User: The target is Activator of Hsp90 ATPase homologue 1/2-like C-terminal domain-containing protein.

Target sequence: MAEYTYVTYIEGTPDQIWTALTDAAQSAEYWGHANVSDWKAGSRWEHQRTDGSGTADVVGTILEATPPARLVNTWEDPSVPEVVKPDVVTFTIESHDGIARLTVHHRNIADDEQLAIASRGWSAVLSNLKSYIELGRPLASVPWEMP

Starting minibinder: SPGEEFDRLMDALRDELDRRFPPDDPEGARFRRAVTRYSAFMKEYRRRAAAKGRSPDNMSNLDQYKFVRIEALMARLRKDPRFRAALDRAERRA

Here is the predicted structure of the unmutated complex.
């Protein structure tokens, strides 16, 4: 099993980052998916398409939610439910003098190919999140459309 | 076309699984669900690529994420002798 950690620094507050992660309308803006949950430990969360279908590309269970500092959830493909051990993602948000440090830790990655895909995906999404918070808009082009 | 060949193979494989497993057999149901999901993913992927005028060889990061996971499932199923026998038969018929 592999794991991945991405650290980025954003001009903003932990509350702004927390809301960008958990508000469906905001996540739709920079992530191209609506993050939907009641954000309580034990609850389901869904990463829903924005095309009106209601289809979720990723689903999971909230393992911990301590706003605005910490969110832990499983990360599962609903079309492949027969995986033995789900991926787990931890968001940690720390404040420092008008900036926040966002740490994304992704564990239980099955192999090196999936690790490479995840590392490119997180850097693309989190670059968009940073632009969204700091500039009020995502990047001019959708970065995860790149391979 | 490669997409048509793939779809014919998936159809033949579903037919073969239906012949080998009664409708209420949980292993047959598991195999059929996996094949249906793989086929549906590839059809949807080709549709999205065509709608954008993009090469089907240039998968987005999200498509890669989903593709490698469903390929890993299919690789596990190919190790099951009953699934492999069905696949081998379907390949000869497709």
């Amino acid at each position: 099993m592999a794991e991945y950690t991405y650290v980025t620094y954003i001009e903003g507050t932990p509350d702004q980052i927390w809301t960008a992660l958990t508000d469906a309308a905001q996540s739709a803006e920079y992530w191209g998916h609506a993050n939907v949950s009641d954000w309580k430990a034990g609850s389901r969360w869904e990463h829903q398409r924005t095309d009106g279908s209601g289809t979720a590309d990723v689903v999971g269970t909230i393992l911990e939610a301590t706003p605005p500092a910490r969110l832990v959830n499983t990360w599962e493909d609903p079309s492949v439910p027969e995986v033995v051990k789900p991926d787990v993602v931890t968001f940690t948000i720390e404040s420092h003098d008008g900036i926040a440090r966002l740490t994304v830790h992704h564990r239980n990655i099955a192999d090196d190919e999936q690790l490479a895909i995840a590392s490119r995906g997180w850097s693309a999404v989190l670059s968009n999140l940073k632009s969204y918070i700091e500039l009020g808009r995502p990047l001019a082009s959708v970065p995860w459309e790149m391979p | 076309s490669p997409g048509e060949e793939f779809d014919r193979l998936m159809d033949a494989l579903r037919d073969e699984l239906d012949r080998r497993f009664p409708p209420d057999d949980p292993e047959g149901a598991r195999f059929r669900r996996a094949v249906t999901r793989y086929s549906a993913f590839m059809k949807e992927y080709r549709r999205r690529a065509a709608a954008k005028g993009r090469s089907p060889d240039n998968m987005s990061n999200l498509d890669q994420y989903k593709f490698v996971r469903i390929e890993a499932l299919m690789a596990r199923l190919r190790k099951d002798p009953r699934f492999r026998a069905a696949l081998d038969r379907a390949e000869r018929r497709a």

Expert: Every structure and effect described here is predicted, and none comes from measurement.

User: What does Val68→Ala do in the first round?

Expert: Val68→Ala is predicted to boost binding and becomes the baseline. In the binder's third helix, valine rests against the target's Glu113, Gln114 and Ile117, whereas alanine only grazes the latter two. Elsewhere, binder Tyr65 gains a hydrogen bond to target Asp87, though binder Arg69 loses one to target Gln114. A smaller side chain may let the helix settle more comfortably.

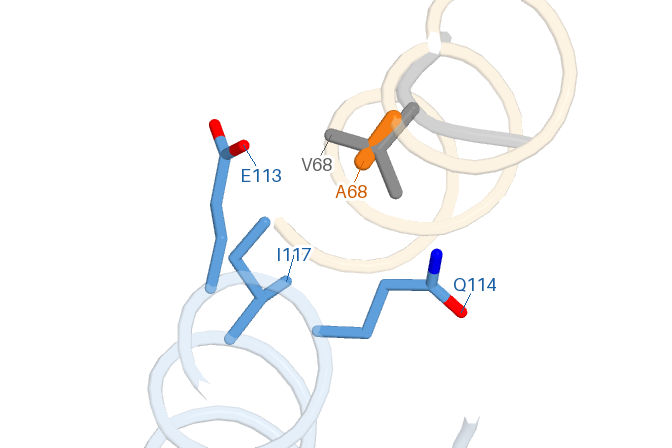
Val68→Ala, with the old side chain in gray, the new one in orange, and target Glu113, Gln114 and Ile117 in blue. Here and below, any dashes link polar atoms that lie close in one sampled model; only those that persist from model to model count as bonds in the text.

User: What about Tyr65→Trp, in the same helix?

Expert: With Tyr65→Trp the design is predicted to bind more tightly, so this mutation joins Ala68 in the baseline. Tyrosine contacts the target's Trp75, Gln114, Ile117 and Ala118 and hydrogen-bonds to Asp87. Tryptophan keeps Trp75 and trades the rest for Glu76 and Asp77. Its broader ring may cover this patch well enough to outweigh the lost bond.

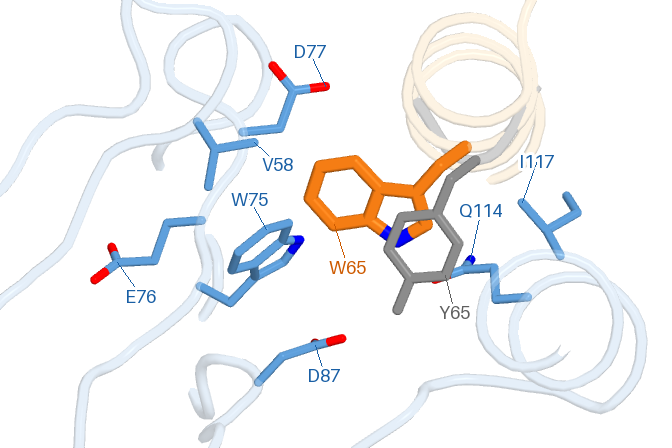
Tyr65→Trp among target residues including Trp75, Glu76, Asp77 and Asp87.

User: How does Arg69→Val fare?

Expert: Arg69→Val is predicted to diminish binding, and the baseline stands. From the third helix, arginine forms a salt bridge with target Asp87 and a hydrogen bond with target Gln114. Valine can make neither, and its nonpolar contact with target Val80 apparently falls short of replacing them.

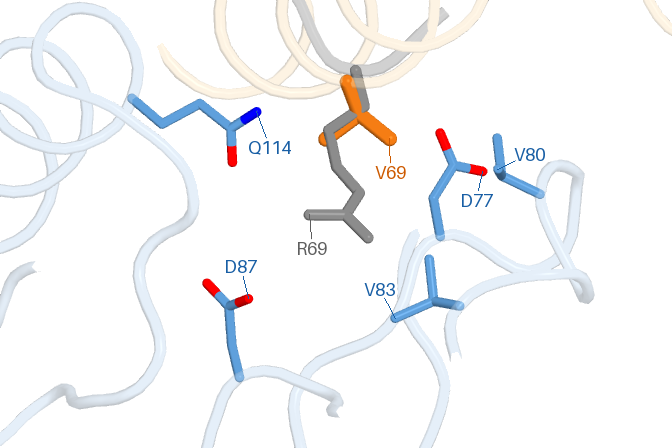
Arg69→Val with target Val80, Asp87 and Gln114.

User: And Asn61→Trp, near the start of that helix?

Expert: The Asn61→Trp variant is expected to be a weaker binder and is set aside. Both residues make a backbone-to-backbone hydrogen bond with target Trp144, but only asparagine also bonds to the backbone of target Ile117. Tryptophan touches more of the target, including Trp75 and Ala118, which suggests that a well-placed polar group is worth more here than added surface.

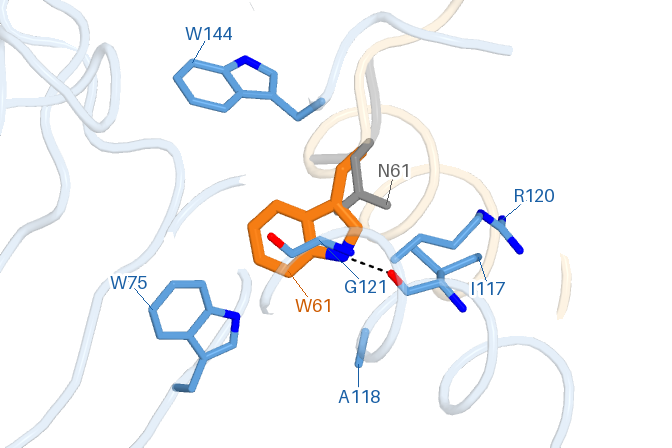
Asn61→Trp with target Trp75, Ile117, Gly121 and Trp144.

User: What happens with Arg69→Phe?

Expert: Arg69→Phe is predicted to diminish binding sharply, so arginine stays. The ring gives up the links to target Asp87 and Gln114 and lies against Val58, Trp75, Glu76 and Asp77 instead. The binder shifts, and its Arg37 and Glu44 lose their respective salt bridges to target Glu82 and Arg49. The new contacts seem a poor exchange.

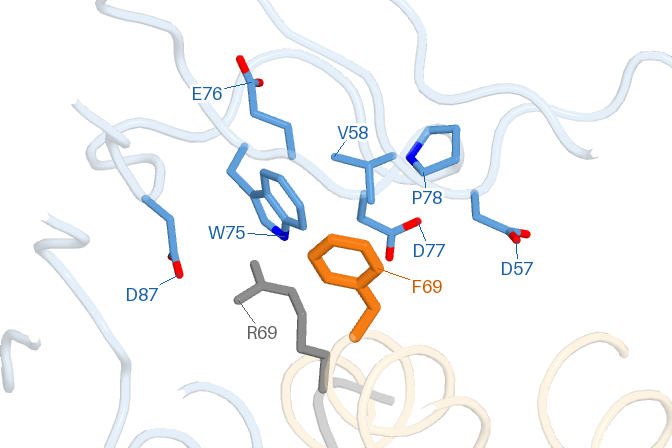
Arg69→Phe with target Val58, Trp75, Asp77 and Asp87.

User: And Arg69→Asp?

Expert: The Arg69→Asp design is predicted to bind far more weakly and is dropped. No reliable bound arrangement emerges, so its contacts cannot be described. A plausible cause is that a negative charge replaces the positive partner of target Asp87, turning attraction into repulsion.

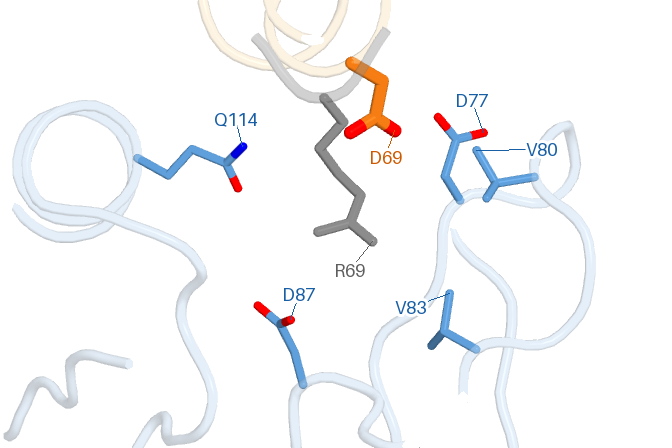
Arg69→Asp with target Asp77, Asp87 and Gln114.

User: What does the neighbouring mutation Ile70→Met do?

Expert: Ile70→Met leaves predicted binding about the same, and the baseline keeps isoleucine. That side chain only brushes Val80 in a target loop, while the longer methionine lies against both Ser79 and Val80. Extra contact alone appears to bring little here.

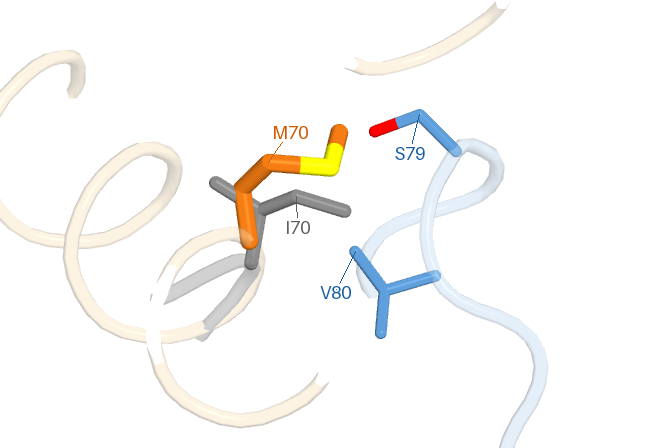
Ile70→Met beside target Ser79 and Val80.

User: How does the round with Ala68→Glu go?

Expert: Ala68→Glu is expected to give a much weaker binder, so alanine remains. Alanine sits lightly against Glu113, Gln114 and Ile117 on a target helix. Glutamate presses against Glu113, bringing negative charges together. Repulsion is a likely cost, and bulk may add to it, since alanine is also favored over valine.

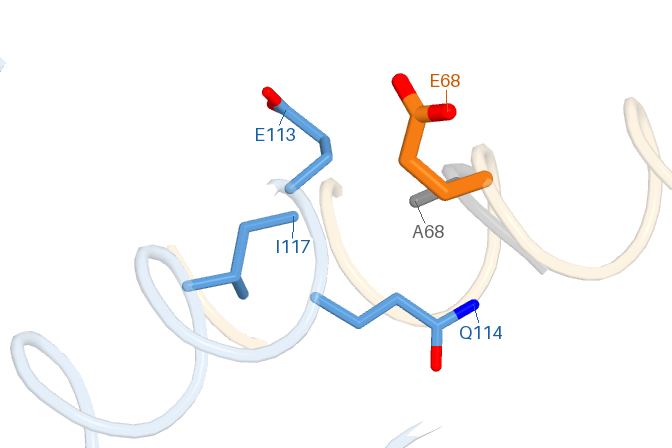
Ala68→Glu facing target Glu113, Gln114 and Ile117.

User: What about Arg48→Glu, in the binder's second helix?

Expert: Arg48→Glu is predicted to diminish binding greatly and is not kept. Arginine lies against target Arg49 despite their like charges, and glutamate turns that pairing into a salt bridge. However, it also sits near the target's negative Asp51, and binder Arg37 loses its bridge to target Glu82. These costs may contribute, though the contacts do not clearly explain so large a drop.

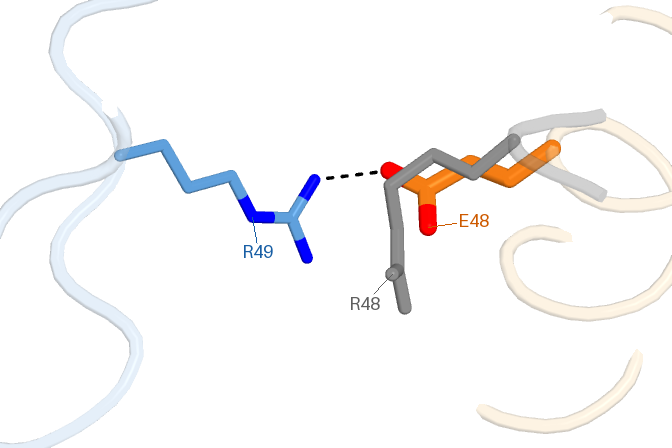
Arg48→Glu beside target Arg49.

User: How does Trp65→Phe compare with the baseline?

Expert: With Trp65→Phe the design is predicted to bind much more weakly, and tryptophan is retained. Phenylalanine still meets target Trp75 and adds Val58, but no longer reaches Glu76 or Asp77. Binder Arg48 and Arg54 also lose their packing against target Arg49 and Glu145, respectively. An aromatic ring alone seems insufficient, so tryptophan's size and shape probably matter.

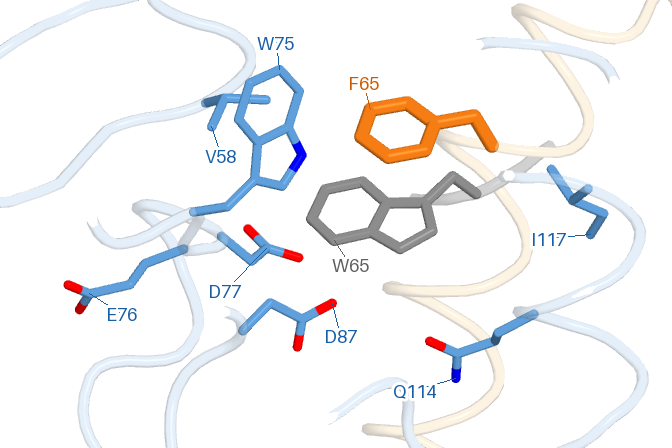
Trp65→Phe with target Val58, Trp75, Glu76 and Asp77.

User: What is the effect of Arg69→Ile?

Expert: A far weaker binder is expected from Arg69→Ile, leaving the baseline unchanged. In place of arginine's bonds to target Asp87 and Gln114, isoleucine makes only glancing contact with Asp77, Val80 and Gln114, and the binder changes position. A short, branched hydrocarbon seems to lack both the reach and the polarity for this site.

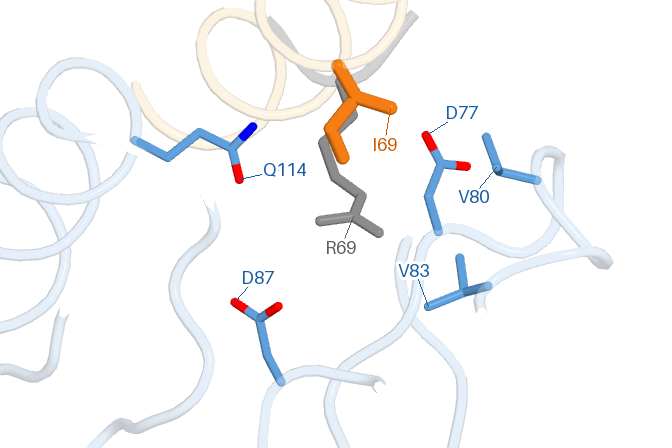
Arg69→Ile with target Asp77, Val80, Asp87 and Gln114.

User: And Lys66→Ala, also in the third helix?

Expert: Lys66→Ala is predicted to diminish binding severely, so lysine stays. Lysine hydrogen-bonds to the backbone of target Asp57, forms a salt bridge with target Asp77 and lies against both. The alanine variant cannot be placed on the target with confidence, perhaps because a methyl group offers nothing in place of that anchor.

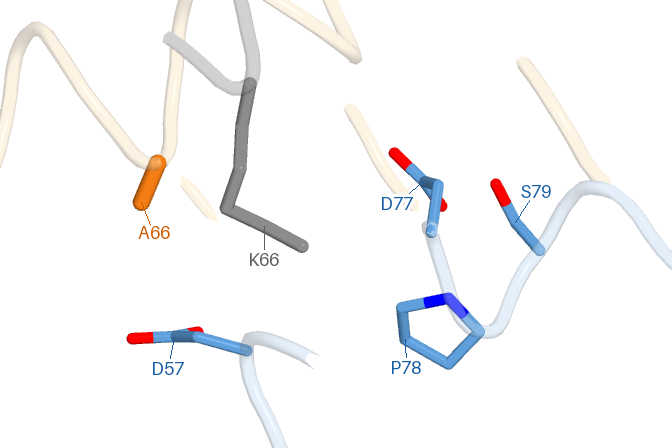
Lys66→Ala with target Asp57, Asp77, Pro78 and Ser79.

User: What comes of Gln64→Ile?

Expert: The Gln64→Ile variant is predicted to bind far more weakly and is not carried forward. Either side chain at this third-helix position contacts target Ile117, but only glutamine hydrogen-bonds to target Arg120. Losing that bond is the likeliest cause, and new contacts from binder Trp65 to target Gln114 and Ile117 do not compensate.

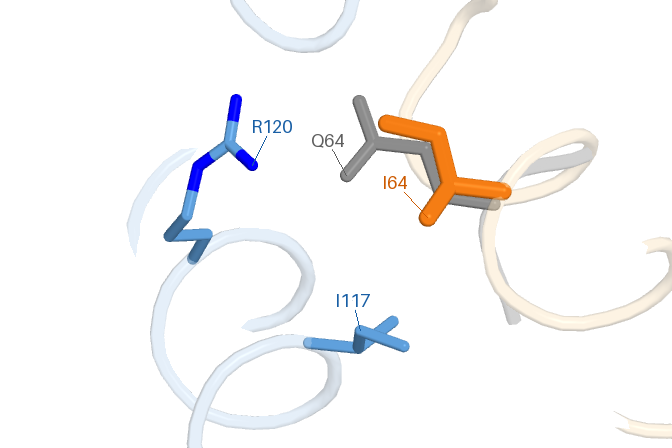
Gln64→Ile beside target Ile117 and Arg120.

User: How about Lys66→Tyr?

Expert: Predicted binding is essentially unchanged by Lys66→Tyr, and the baseline keeps lysine. Tyrosine gives up the salt bridge to target Asp77, but hydrogen-bonds to the target's Trp31 and His47 and nestles against His33, Asp57 and Val58. The binder moves, with its Arg37 switching from target Glu82 to Asp57. Unlike alanine, tyrosine seems to support an alternative set of contacts of similar worth.

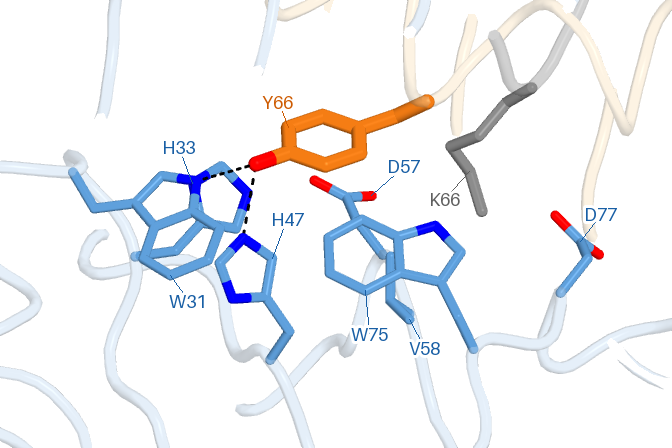
Lys66→Tyr with target Trp31, His33, His47, Asp57 and Asp77.

User: What does Trp65→Lys do?

Expert: Trp65→Lys is expected to make a much weaker binder and is discarded. The variant has no dependable placement on the target, so any explanation is tentative. Although target Glu76 and Asp77 are acidic, a flexible, positive chain probably cannot replace the broad ring that rests against them and Trp75.

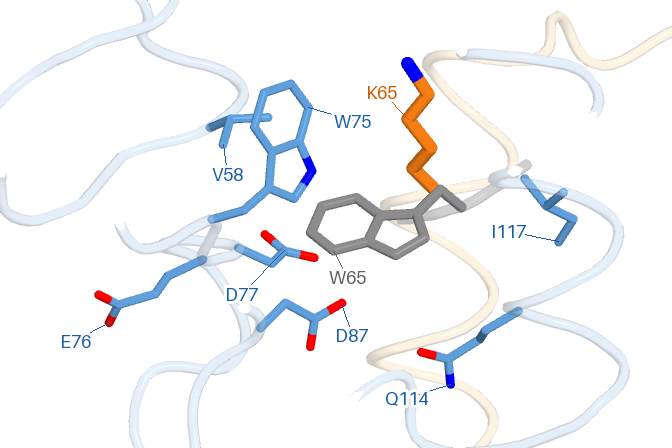
Trp65→Lys, overlaid on the earlier design's pose, with target Trp75, Glu76 and Asp77.

User: And Glu44→Thr, in the second helix?

Expert: Glu44→Thr is predicted to diminish binding, so glutamate remains. Glutamate forms a salt bridge with Arg49 in a target loop, while the shorter, neutral threonine scarcely reaches it. The missing charge pair is the simplest explanation.

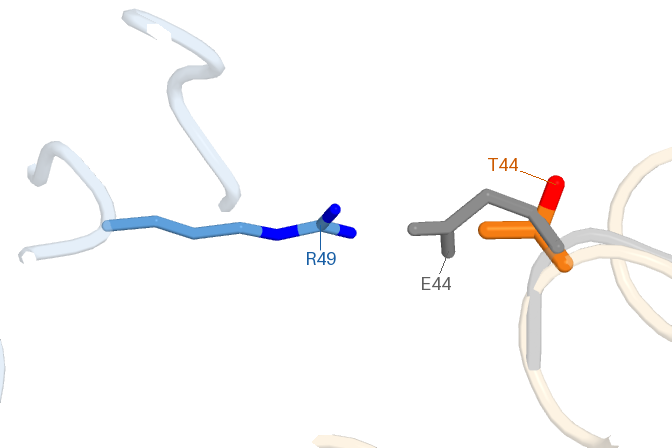
Glu44→Thr beside target Arg49.

User: Where does Arg69→Leu land?

Expert: With Arg69→Leu the design is predicted to bind much more weakly, and the baseline holds. Leucine exchanges the bonds to target Asp87 and Gln114 for contact with Trp75, Glu76 and Asp77. As with phenylalanine, the binder is displaced and loses its salt bridges to target Glu82 and Arg49. This suggests that Arg69 helps set the position of the whole binder.

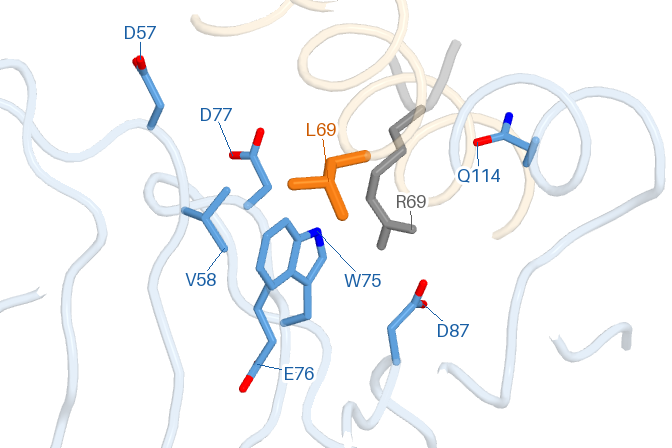
Arg69→Leu with target Trp75, Glu76, Asp77 and Asp87.

User: What happens in the round with Ile70→His?

Expert: Ile70→His is predicted to boost binding greatly and enters the baseline. Where isoleucine skims target Val80, histidine sits against Ser79 and Val80 and hydrogen-bonds to Ser79. Binder Arg30 also takes over from Arg37 as the salt-bridge partner of target Glu82. Methionine touches the same loop residues without benefit, so the hydrogen bond, perhaps with this rearrangement, is the likely difference.

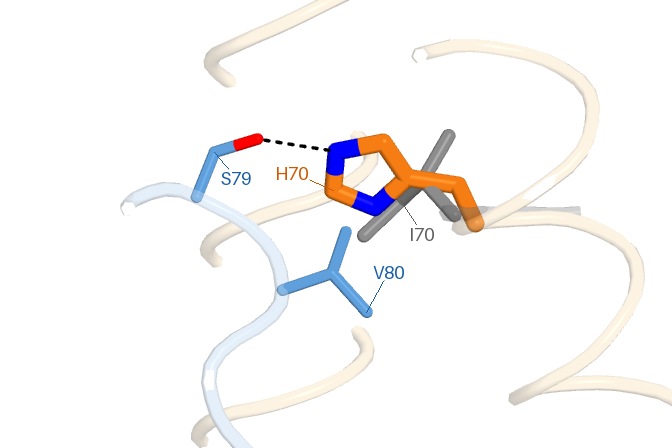
Ile70→His beside target Ser79 and Val80.

User: Which design is best overall?

Expert: It is the one carrying Tyr65→Trp/Val68→Ala/Ile70→His. It is predicted to bind far more tightly than the start, and its interface is modelled with confidence.

Final sequence: SPGEEFDRLMDALRDELDRRFPPDDPEGARFRRAVTRYSAFMKEYRRRAAAKGRSPDNMSNLDQWKFARHEALMARLRKDPRFRAALDRAERRA

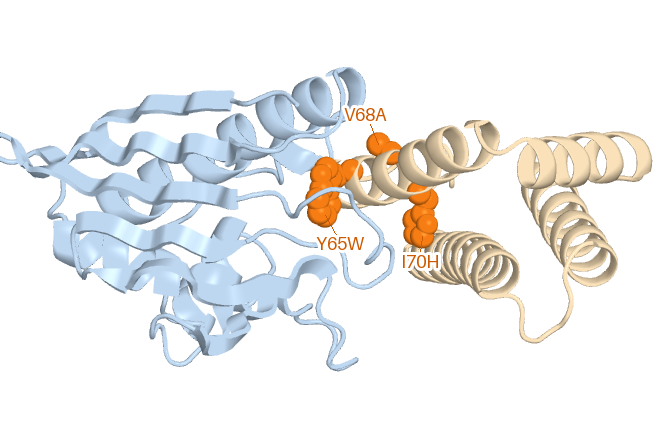
The final complex, with the target in pale blue, the binder in pale orange, and Tyr65→Trp/Val68→Ala/Ile70→His as orange spheres.

User: What does this target want from a binder?

Expert: The predictions favor an interface carried by the binder's third helix, with polar side chains around a large aromatic one. Tryptophan at 65 covers target Trp75, a small alanine suits 68, and histidine at 70 adds a hydrogen bond to target Ser79. Amide side chains are preferred at 61 and 64, where asparagine bonds to the backbone of target Ile117 and glutamine to target Arg120.

At 69, the long, positive arginine that reaches target Asp87 and Gln114 is favored over every replacement tried. Position 66 appears to need reach and hydrogen bonding, from lysine or, in a shifted arrangement, tyrosine. On the second helix, the predictions favor glutamate at 44 opposite target Arg49, and arginine over glutamate at 48.

They argue against acidic residues at 48, 68 or 69, phenylalanine or lysine at 65, and trimming 66 to alanine. They also disfavor trading the polar bonds at 61, 64 or 69 for hydrophobic contact, even when the new side chain touches more of the target.